The target is an antibiotic biosynthesis monooxygenase from Fimbriiglobus ruber, and the starting design is a 75-residue minibinder. All structures and binding effects described here are computed predictions, not measurements.

Target sequence: MFVSGITATAEDGSIVGQGDPDAKATQALKNIEVDRHLDSHACHAEVIRYKIAEGWEPAFEDAYRQAQTYLAKLPHCLGYELTRCLKESNRYVLLIRWESVDGHMKGFRGSPAFQPFVALIAPFFKQIEEMEHYEPTGIELTKAA

Starting binder: LRRRNLSSGARERLRRYYKRIFERLVDEAYESHRRAMAAIRAAGSPDAPREAEIVQRRFVGVLSRLLDFYMENVN

Structure prediction before any mutation:
């Protein structure tokens, strides 16, 4: 029995009864190809901000502890960090640095690492507050010791 | 919808509207997945492992498209 007003997914995995997600995904890929021509070595940061349901923080961190192994295997993933807000301990920011737009969109999503990664994180999708991509400005420093 | 010509108040209302749609579609994806996996278990077929793999891959595909929906409409 399906919920009225919200239709089941199609057999090919597409979403039925909502806007045009396949067309939007296709256009996003085209936009990424254009951006790739702008800089031969450009990387980008993916920022995912979460507000986790109270009491679920340990499960959330455990999910990312497991999921990180799939990011660590990807040659185009330059790094990642999951941080917890000092003031509101149920709020988190995940930063993932990608070597290139192609490394993220083609390398990760087309890799065997993508399926298990998404499966681990999916229980927390409703608690995403923001998911966006940022272009490095060149203003950065990492001190070794 | 790019929202570039909307007031900040209108953009926030659209953001909340699409966020609710996103959340509802995630719930539907989970319910559909749960039912498909339960049907596989109930059938007890020798093909159950293969059927479960197909269902899992489709589920993750749906979730991936929902993330794209989020990027395009909720942010």

The binder rests two helices against the target. The first runs past the target's Ala122, Phe125 and Lys126. The second covers a hydrophobic patch formed by the target's Phe114, Val118 and Phe125, and also reaches its Arg109 and the strand from Glu129 to His133. This design is the current lead at the outset, and each mutant is made from and compared with the lead at that point.

## Asp27Arg

Binder Asp27, in the first helix, forms a salt bridge with target Lys126. Would you expect Asp27Arg to destabilise the complex?

Yes, the complex is likely destabilised severely. The mutant cannot be placed reliably on the target, probably because an attractive charge pair becomes two repelling positive charges.

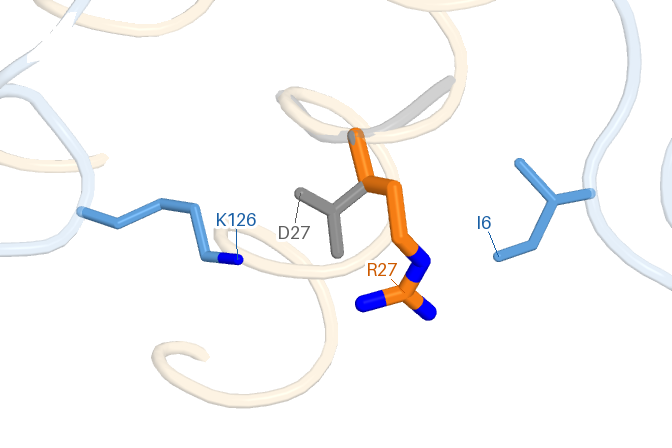
Asp27Arg near target Ile6 and Lys126, with the old side chain gray, the new one orange and target residues blue. Dashes in these pictures mark polar contacts in a single prediction; the text follows the consensus of the predictions, so the two can differ.

## Phe22Trp

Binder Phe22, in the first helix, rests against target Phe125. Is binding increased, decreased or unchanged by Phe22Trp?

Predicted binding is decreased. Tryptophan still meets Phe125, but the binder shifts, suggesting that the larger ring fits this space less well.

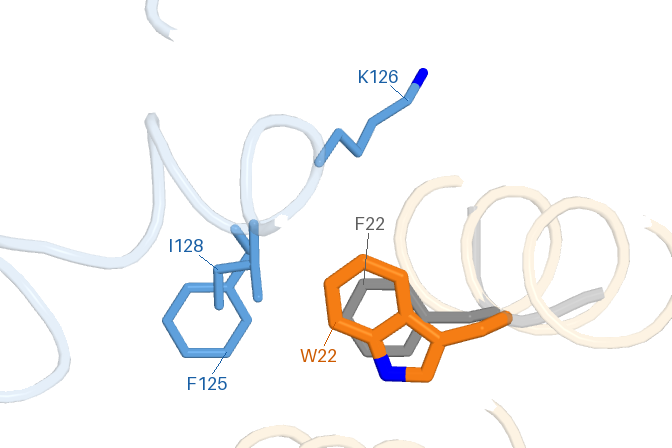
Phe22Trp beside target Phe125, Lys126 and Ile128.

## Leu67Trp

Binder Leu67, in the second helix, nestles against target Phe125 and Met131. Would Leu67Trp make the binder better?

Probably not; it looks far worse, and no dependable binding arrangement emerges. The bulky indole may keep the helix from settling onto the hydrophobic patch.

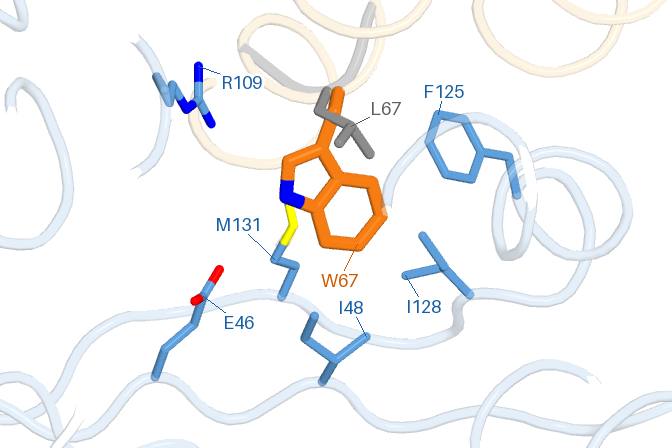
Leu67Trp among target Arg109, Phe125, Ile128 and Met131.

## Arg24Lys

Binder Arg24, in the first helix, has no consistent contact with the target. Does Arg24Lys weaken the interaction?

No, the predicted interaction is essentially unaffected. Although the binder shifts, lysine keeps the charge and likewise finds no lasting partner. Arg24 stays.

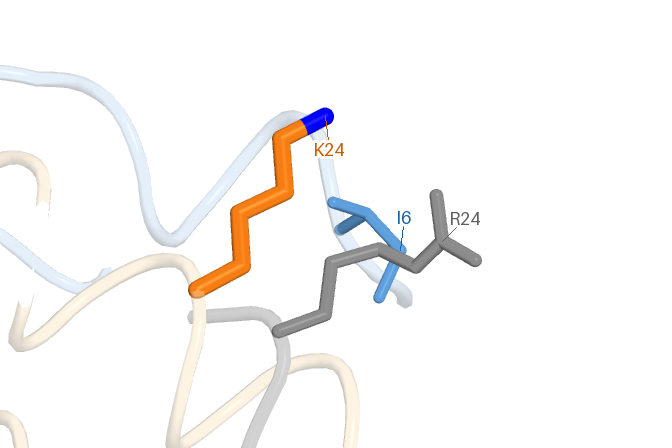
Arg24Lys with target Ile6.

## Asp27Tyr

The current lead still pairs its Asp27 with target Lys126. Would you expect Asp27Tyr to destabilise the complex?

Yes, the complex is likely much less stable, and the binder's position becomes uncertain. Tyrosine brings no positive charge, so repulsion cannot explain both mutants here. Each removes the salt bridge and adds bulk, and either effect could matter.

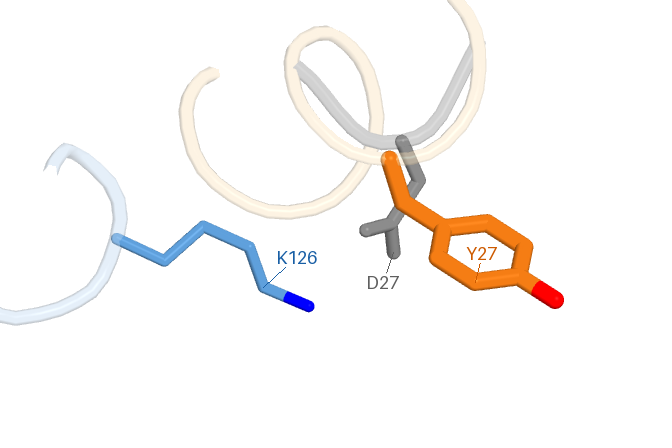
Asp27Tyr beside target Lys126.

## Glu23Asp

Binder Glu23, one turn from Asp27, also lies against target Lys126. How would you classify the effect of Glu23Asp on binding: increased, decreased or unchanged?

Predicted binding is increased, and this mutant becomes the current lead. Asp23 still touches Lys126, while the binder shifts and its Lys19 loses a hydrogen bond to the backbone of target Ile128. The shorter acid may sit more comfortably beside the lysine, though the contacts do not clearly explain the gain.

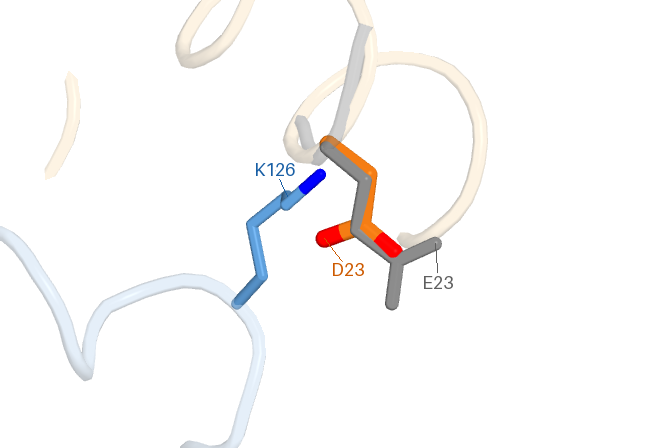
Glu23Asp beside target Lys126.

## Ser64Asp

Binder Ser64, in the second helix, hydrogen-bonds to target Arg109 and touches target Phe114. Would Ser64Asp make the binder better?

Probably, yes. The binder repositions, and Asp64 forms a salt bridge with Arg109 while staying against Phe114. A negative charge plausibly suits the arginine better than a neutral hydroxyl does. The current lead now carries Glu23Asp and Ser64Asp.

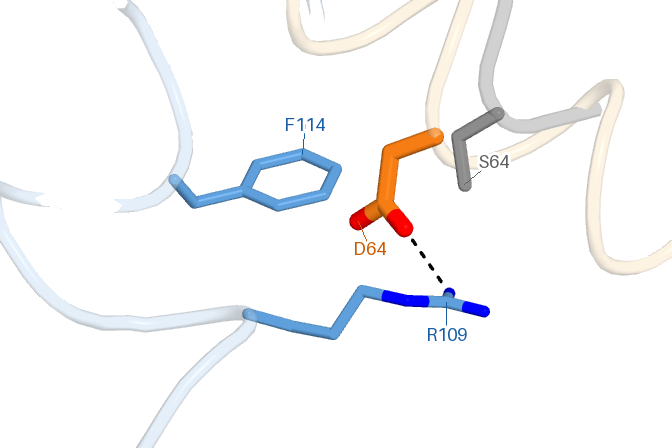
Ser64Asp with target Arg109 and Phe114.

## Arg57Gln

Binder Arg57, in the second helix, only grazes target Gln115. Does Arg57Gln weaken the interaction?

No, the modelled interaction is about the same. Glutamine makes an equally marginal contact, so the positive charge seems to contribute little. The mutation is not kept.

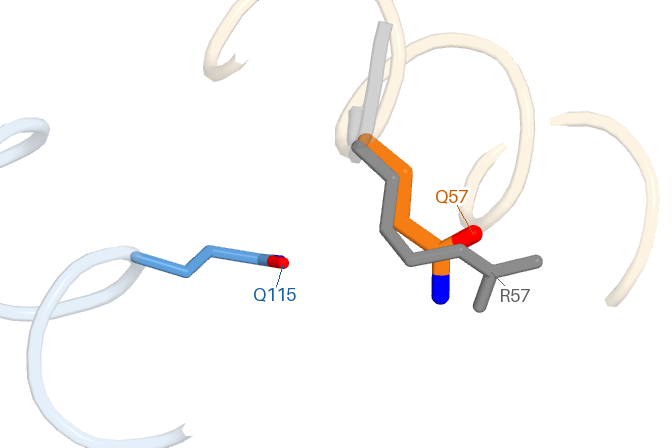
Arg57Gln near target Gln115.

## Leu67Ala

Binder Leu67 sits against target Phe125 and Met131. Would you expect Leu67Ala to destabilise the complex?

Yes, a large loss of stability is predicted, with no trustworthy placement of the binder. Alanine probably leaves a hollow in the hydrophobic interface. Together with the tryptophan result, this suggests a need for a medium-sized side chain.

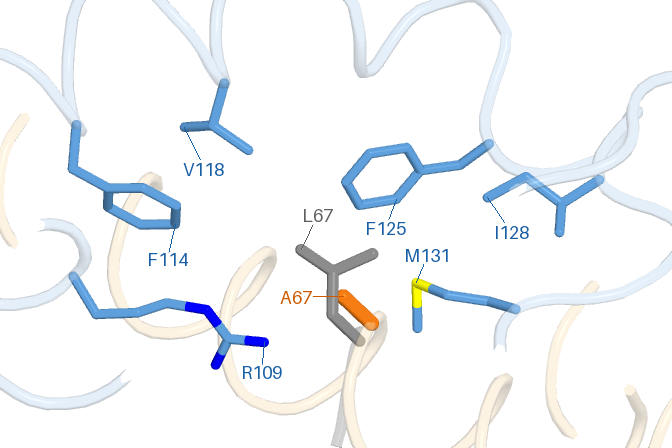
Leu67Ala among target Phe114, Val118, Phe125 and Met131.

## Met71Phe

Binder Met71, late in the second helix, lies across target Met131 and His133. Does Met71Phe leave binding increased, decreased or unchanged?

Computed binding is essentially unchanged. Phenylalanine touches the same strand residues, and a shift brings binder Leu67 against target Arg109. Either hydrophobic side chain appears able to cover this surface. Met71 stays.

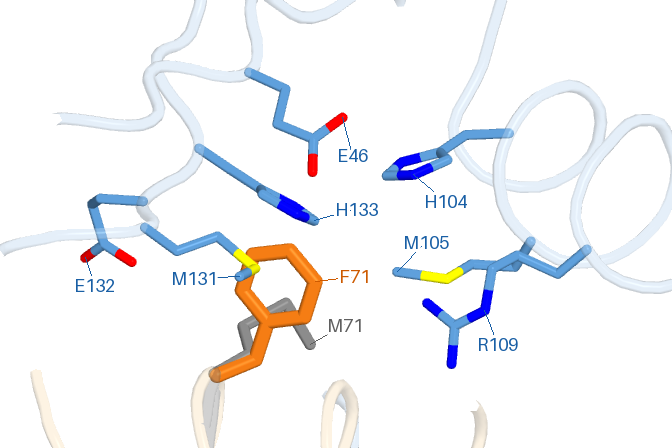
Met71Phe with target Arg109, Met131, Glu132 and His133.

## Phe22Tyr

Binder Phe22 meets the aromatic side chain of target Phe125. Would Phe22Tyr make the binder better?

Probably not; it looks much worse, and the bound arrangement is no longer well defined. Tyrosine adds only a hydroxyl, which may crowd the site or become buried without a hydrogen-bond partner. As with tryptophan, there seems to be little room beyond phenylalanine.

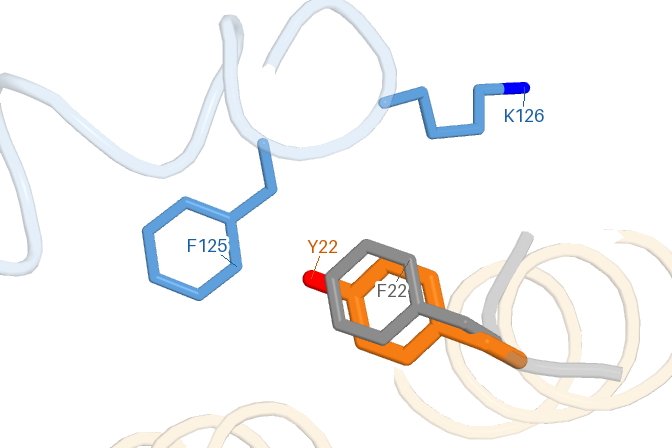
Phe22Tyr beside target Phe125 and Lys126.

## Leu6Arg

Binder Leu6, in the N-terminal loop, makes no sustained contact with the target. Does Leu6Arg weaken the interaction?

No, the interaction is predicted to be essentially unaffected. The binder moves and its Leu67 meets target Arg109, but the new arginine finds no regular partner, which probably explains the tolerance. Leu6 is retained.

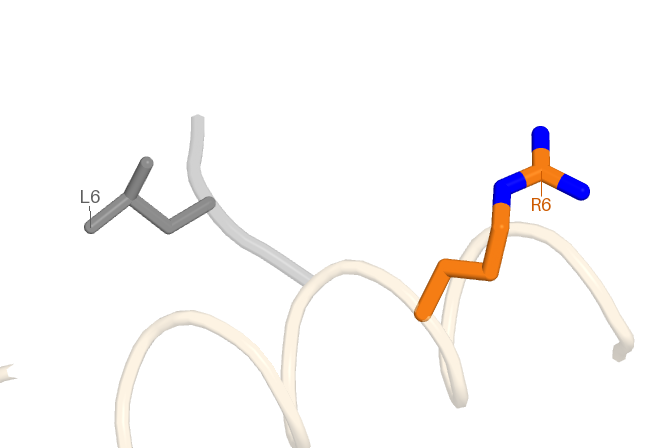
Leu6Arg, with no target residue close enough to show.

## Asn5Tyr

Binder Asn5, in the same loop, also lacks a persistent target contact. Would you expect Asn5Tyr to destabilise the complex?

No, stability likely stays the same. Despite a shift of the binder, tyrosine gains no lasting contact, presumably because it lies too far from the interface. The current lead stands.

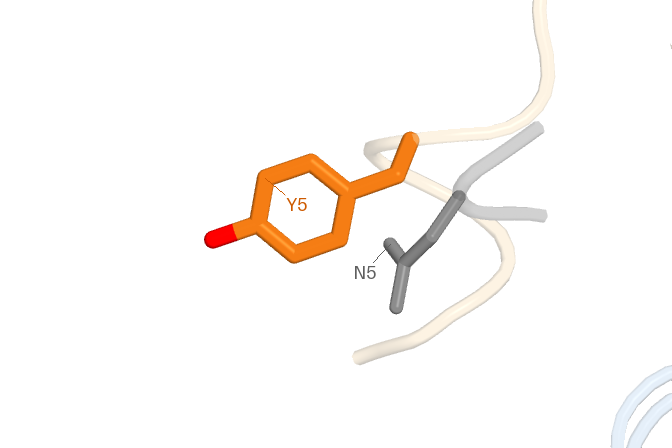
Asn5Tyr, with no target residue near enough to appear.

## Tyr30Met

Binder Tyr30, in the first helix, leans on target Ala122. Would you class binding after Tyr30Met as increased, decreased or unchanged?

Modelled binding is increased. The binder adjusts, and Met30 contacts target Pro123 instead. A flexible, nonpolar side chain may fit this part of the target helix better than a rigid phenol ring. Tyr30Met joins Glu23Asp and Ser64Asp in the current lead.

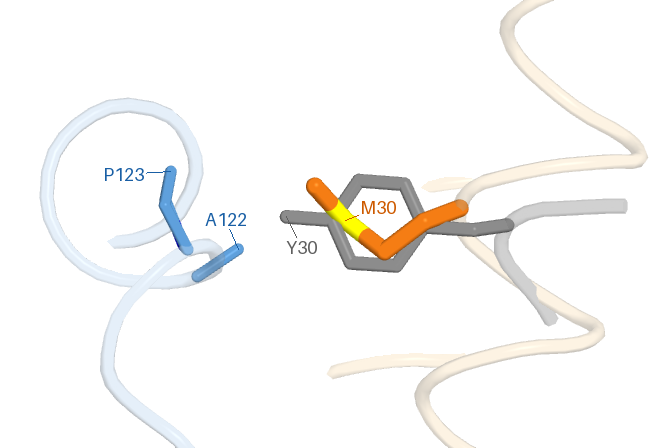
Tyr30Met with target Ala122 and Pro123.

## Phe59Val

Binder Phe59, in the second helix, only brushes target Ala122. Would Phe59Val make the binder better?

Probably not; it looks worse. Valine makes no consistent target contact, the binder shifts, and its Met30 loses touch with target Pro123. The large ring may help indirectly, by holding the binder's helices in position.

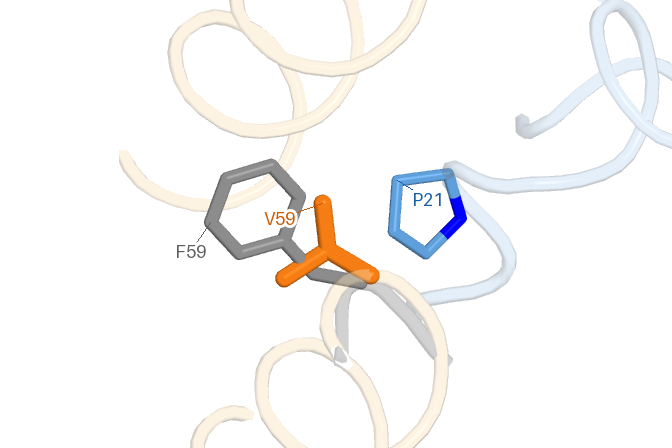
Phe59Val with target Pro21.

## Arg57Gln alongside Met30

In the current lead, which now includes Met30, binder Arg57 still just skims target Gln115. Does Arg57Gln weaken the interaction in this setting?

No, the computed interaction is again about the same. The binder shifts, but glutamine also scarcely reaches Gln115, consistent with a peripheral position. Arg57 stays.

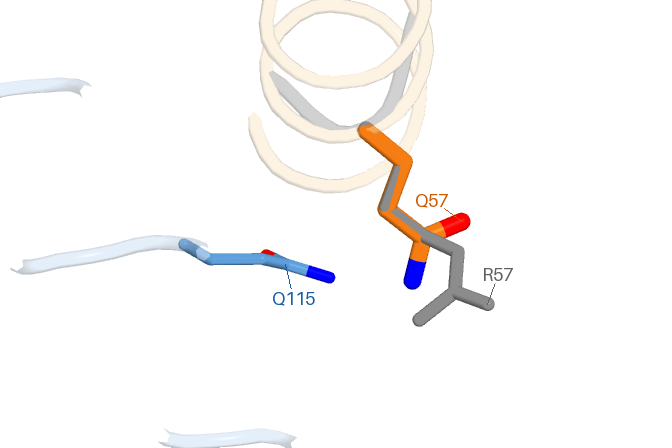
Arg57Gln beside target Gln115.

## Asp64Glu

Binder Asp64 touches target Phe114 and now engages target Arg109 through both a salt bridge and a hydrogen bond from the binder backbone. Would you expect Asp64Glu to destabilise the complex?

No, stability likely stays the same. The binder shifts and that hydrogen bond disappears, but Glu64 lies against both residues and keeps the salt bridge. Charge seems to matter more than length here. Asp64 is retained.

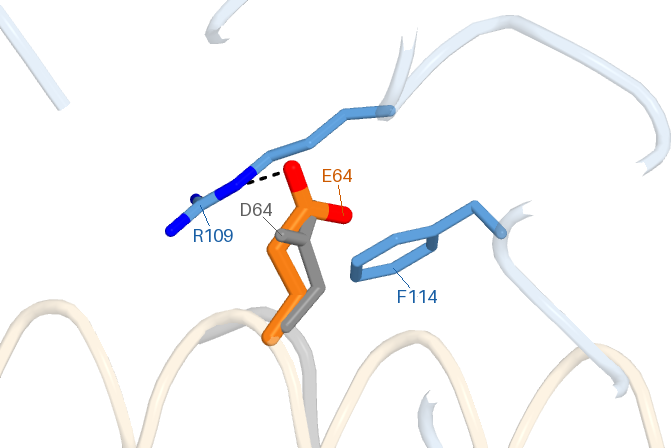
Asp64Glu with target Arg109 and Phe114.

## Asp64Val

Binder Asp64 pairs with target Arg109 while resting against target Phe114. Is binding increased, decreased or unchanged by Asp64Val?

Predicted binding is decreased. Valine touches target Phe114 and Val118 but gives up Arg109. Contacts rearrange as the binder moves: for example, its Leu63 leaves target Val118 and its Leu67 reaches target Ile128. The new hydrophobic contacts apparently cannot replace the salt bridge that either acid supplies.

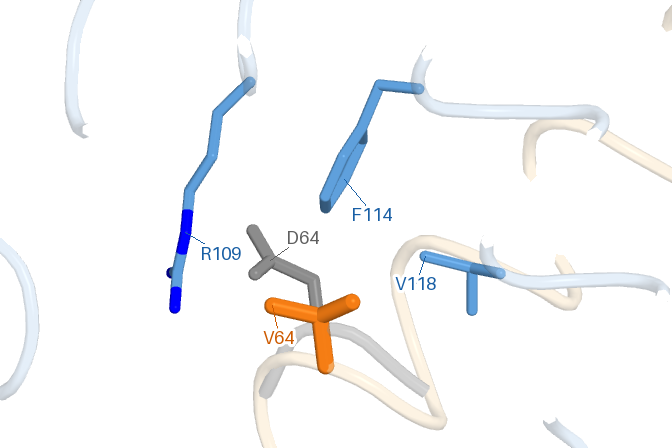
Asp64Val among target Arg109, Phe114 and Val118.

## Val60Ile

Binder Val60, in the second helix, tucks against target Phe114, Gln115 and Val118. Would Val60Ile make the binder better?

Probably not; it looks unchanged. Isoleucine keeps the same partners, while a shift separates binder Gln56 from target Gln115. The site seems to accommodate the extra carbon without net benefit, and Val60 stays.

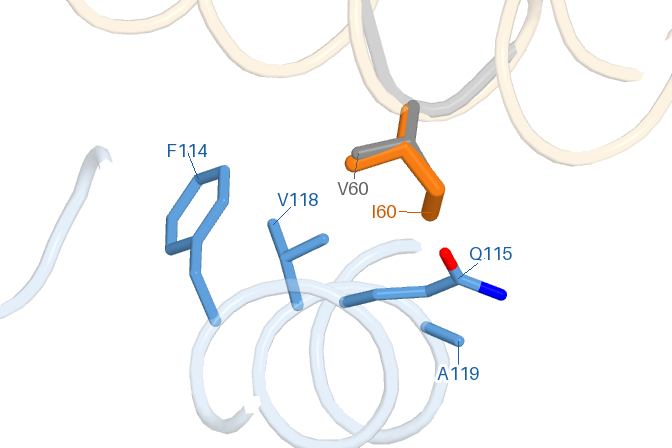
Val60Ile among target Phe114, Gln115, Val118 and Ala119.

## The best design and what the target wants

The best design of the series carries Glu23Asp, Ser64Asp and Tyr30Met. It is predicted to be far better than the starting design, and its interface is modelled with confidence.

Final binder: LRRRNLSSGARERLRRYYKRIFDRLVDEAMESHRRAMAAIRAAGSPDAPREAEIVQRRFVGVLDRLLDFYMENVN

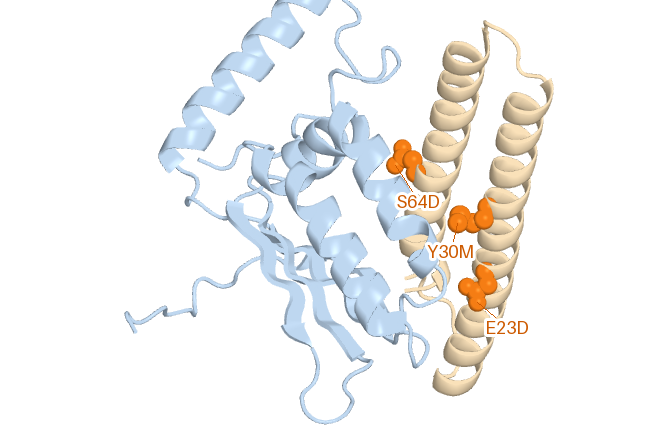
The whole final complex, with the target pale blue, the binder pale orange and side chains that differ from the start as orange spheres.

The predictions favor a closely fitted hydrophobic centre around target Phe125, with phenylalanine at binder position 22 and leucine at 67. Nearby, valine or isoleucine at binder position 60 covers target Phe114 and Val118, and methionine or phenylalanine at 71 covers target Met131 and His133. Methionine is favored over tyrosine at binder position 30, facing target Pro123, and phenylalanine over valine at 59, perhaps as structural support.

Around this centre, the predictions favor acids opposite the target's positive charges: aspartate at binder positions 23 and 27 beside target Lys126, and aspartate or glutamate at 64 beside target Arg109. Binder Asp68 also pairs with Arg109, and binder Tyr70 and Asn75 hydrogen-bond to the target backbone, although no mutant tests their importance.

The changes to avoid, according to the predictions, are trading the acid at binder position 27 for a bulky neutral or positive residue, putting valine at 59 or 64, enlarging the ring at 22, and making 67 much larger or smaller. The mutations tried at binder positions 5, 6, 24 and 57, which have little or no target contact, bring no predicted gain.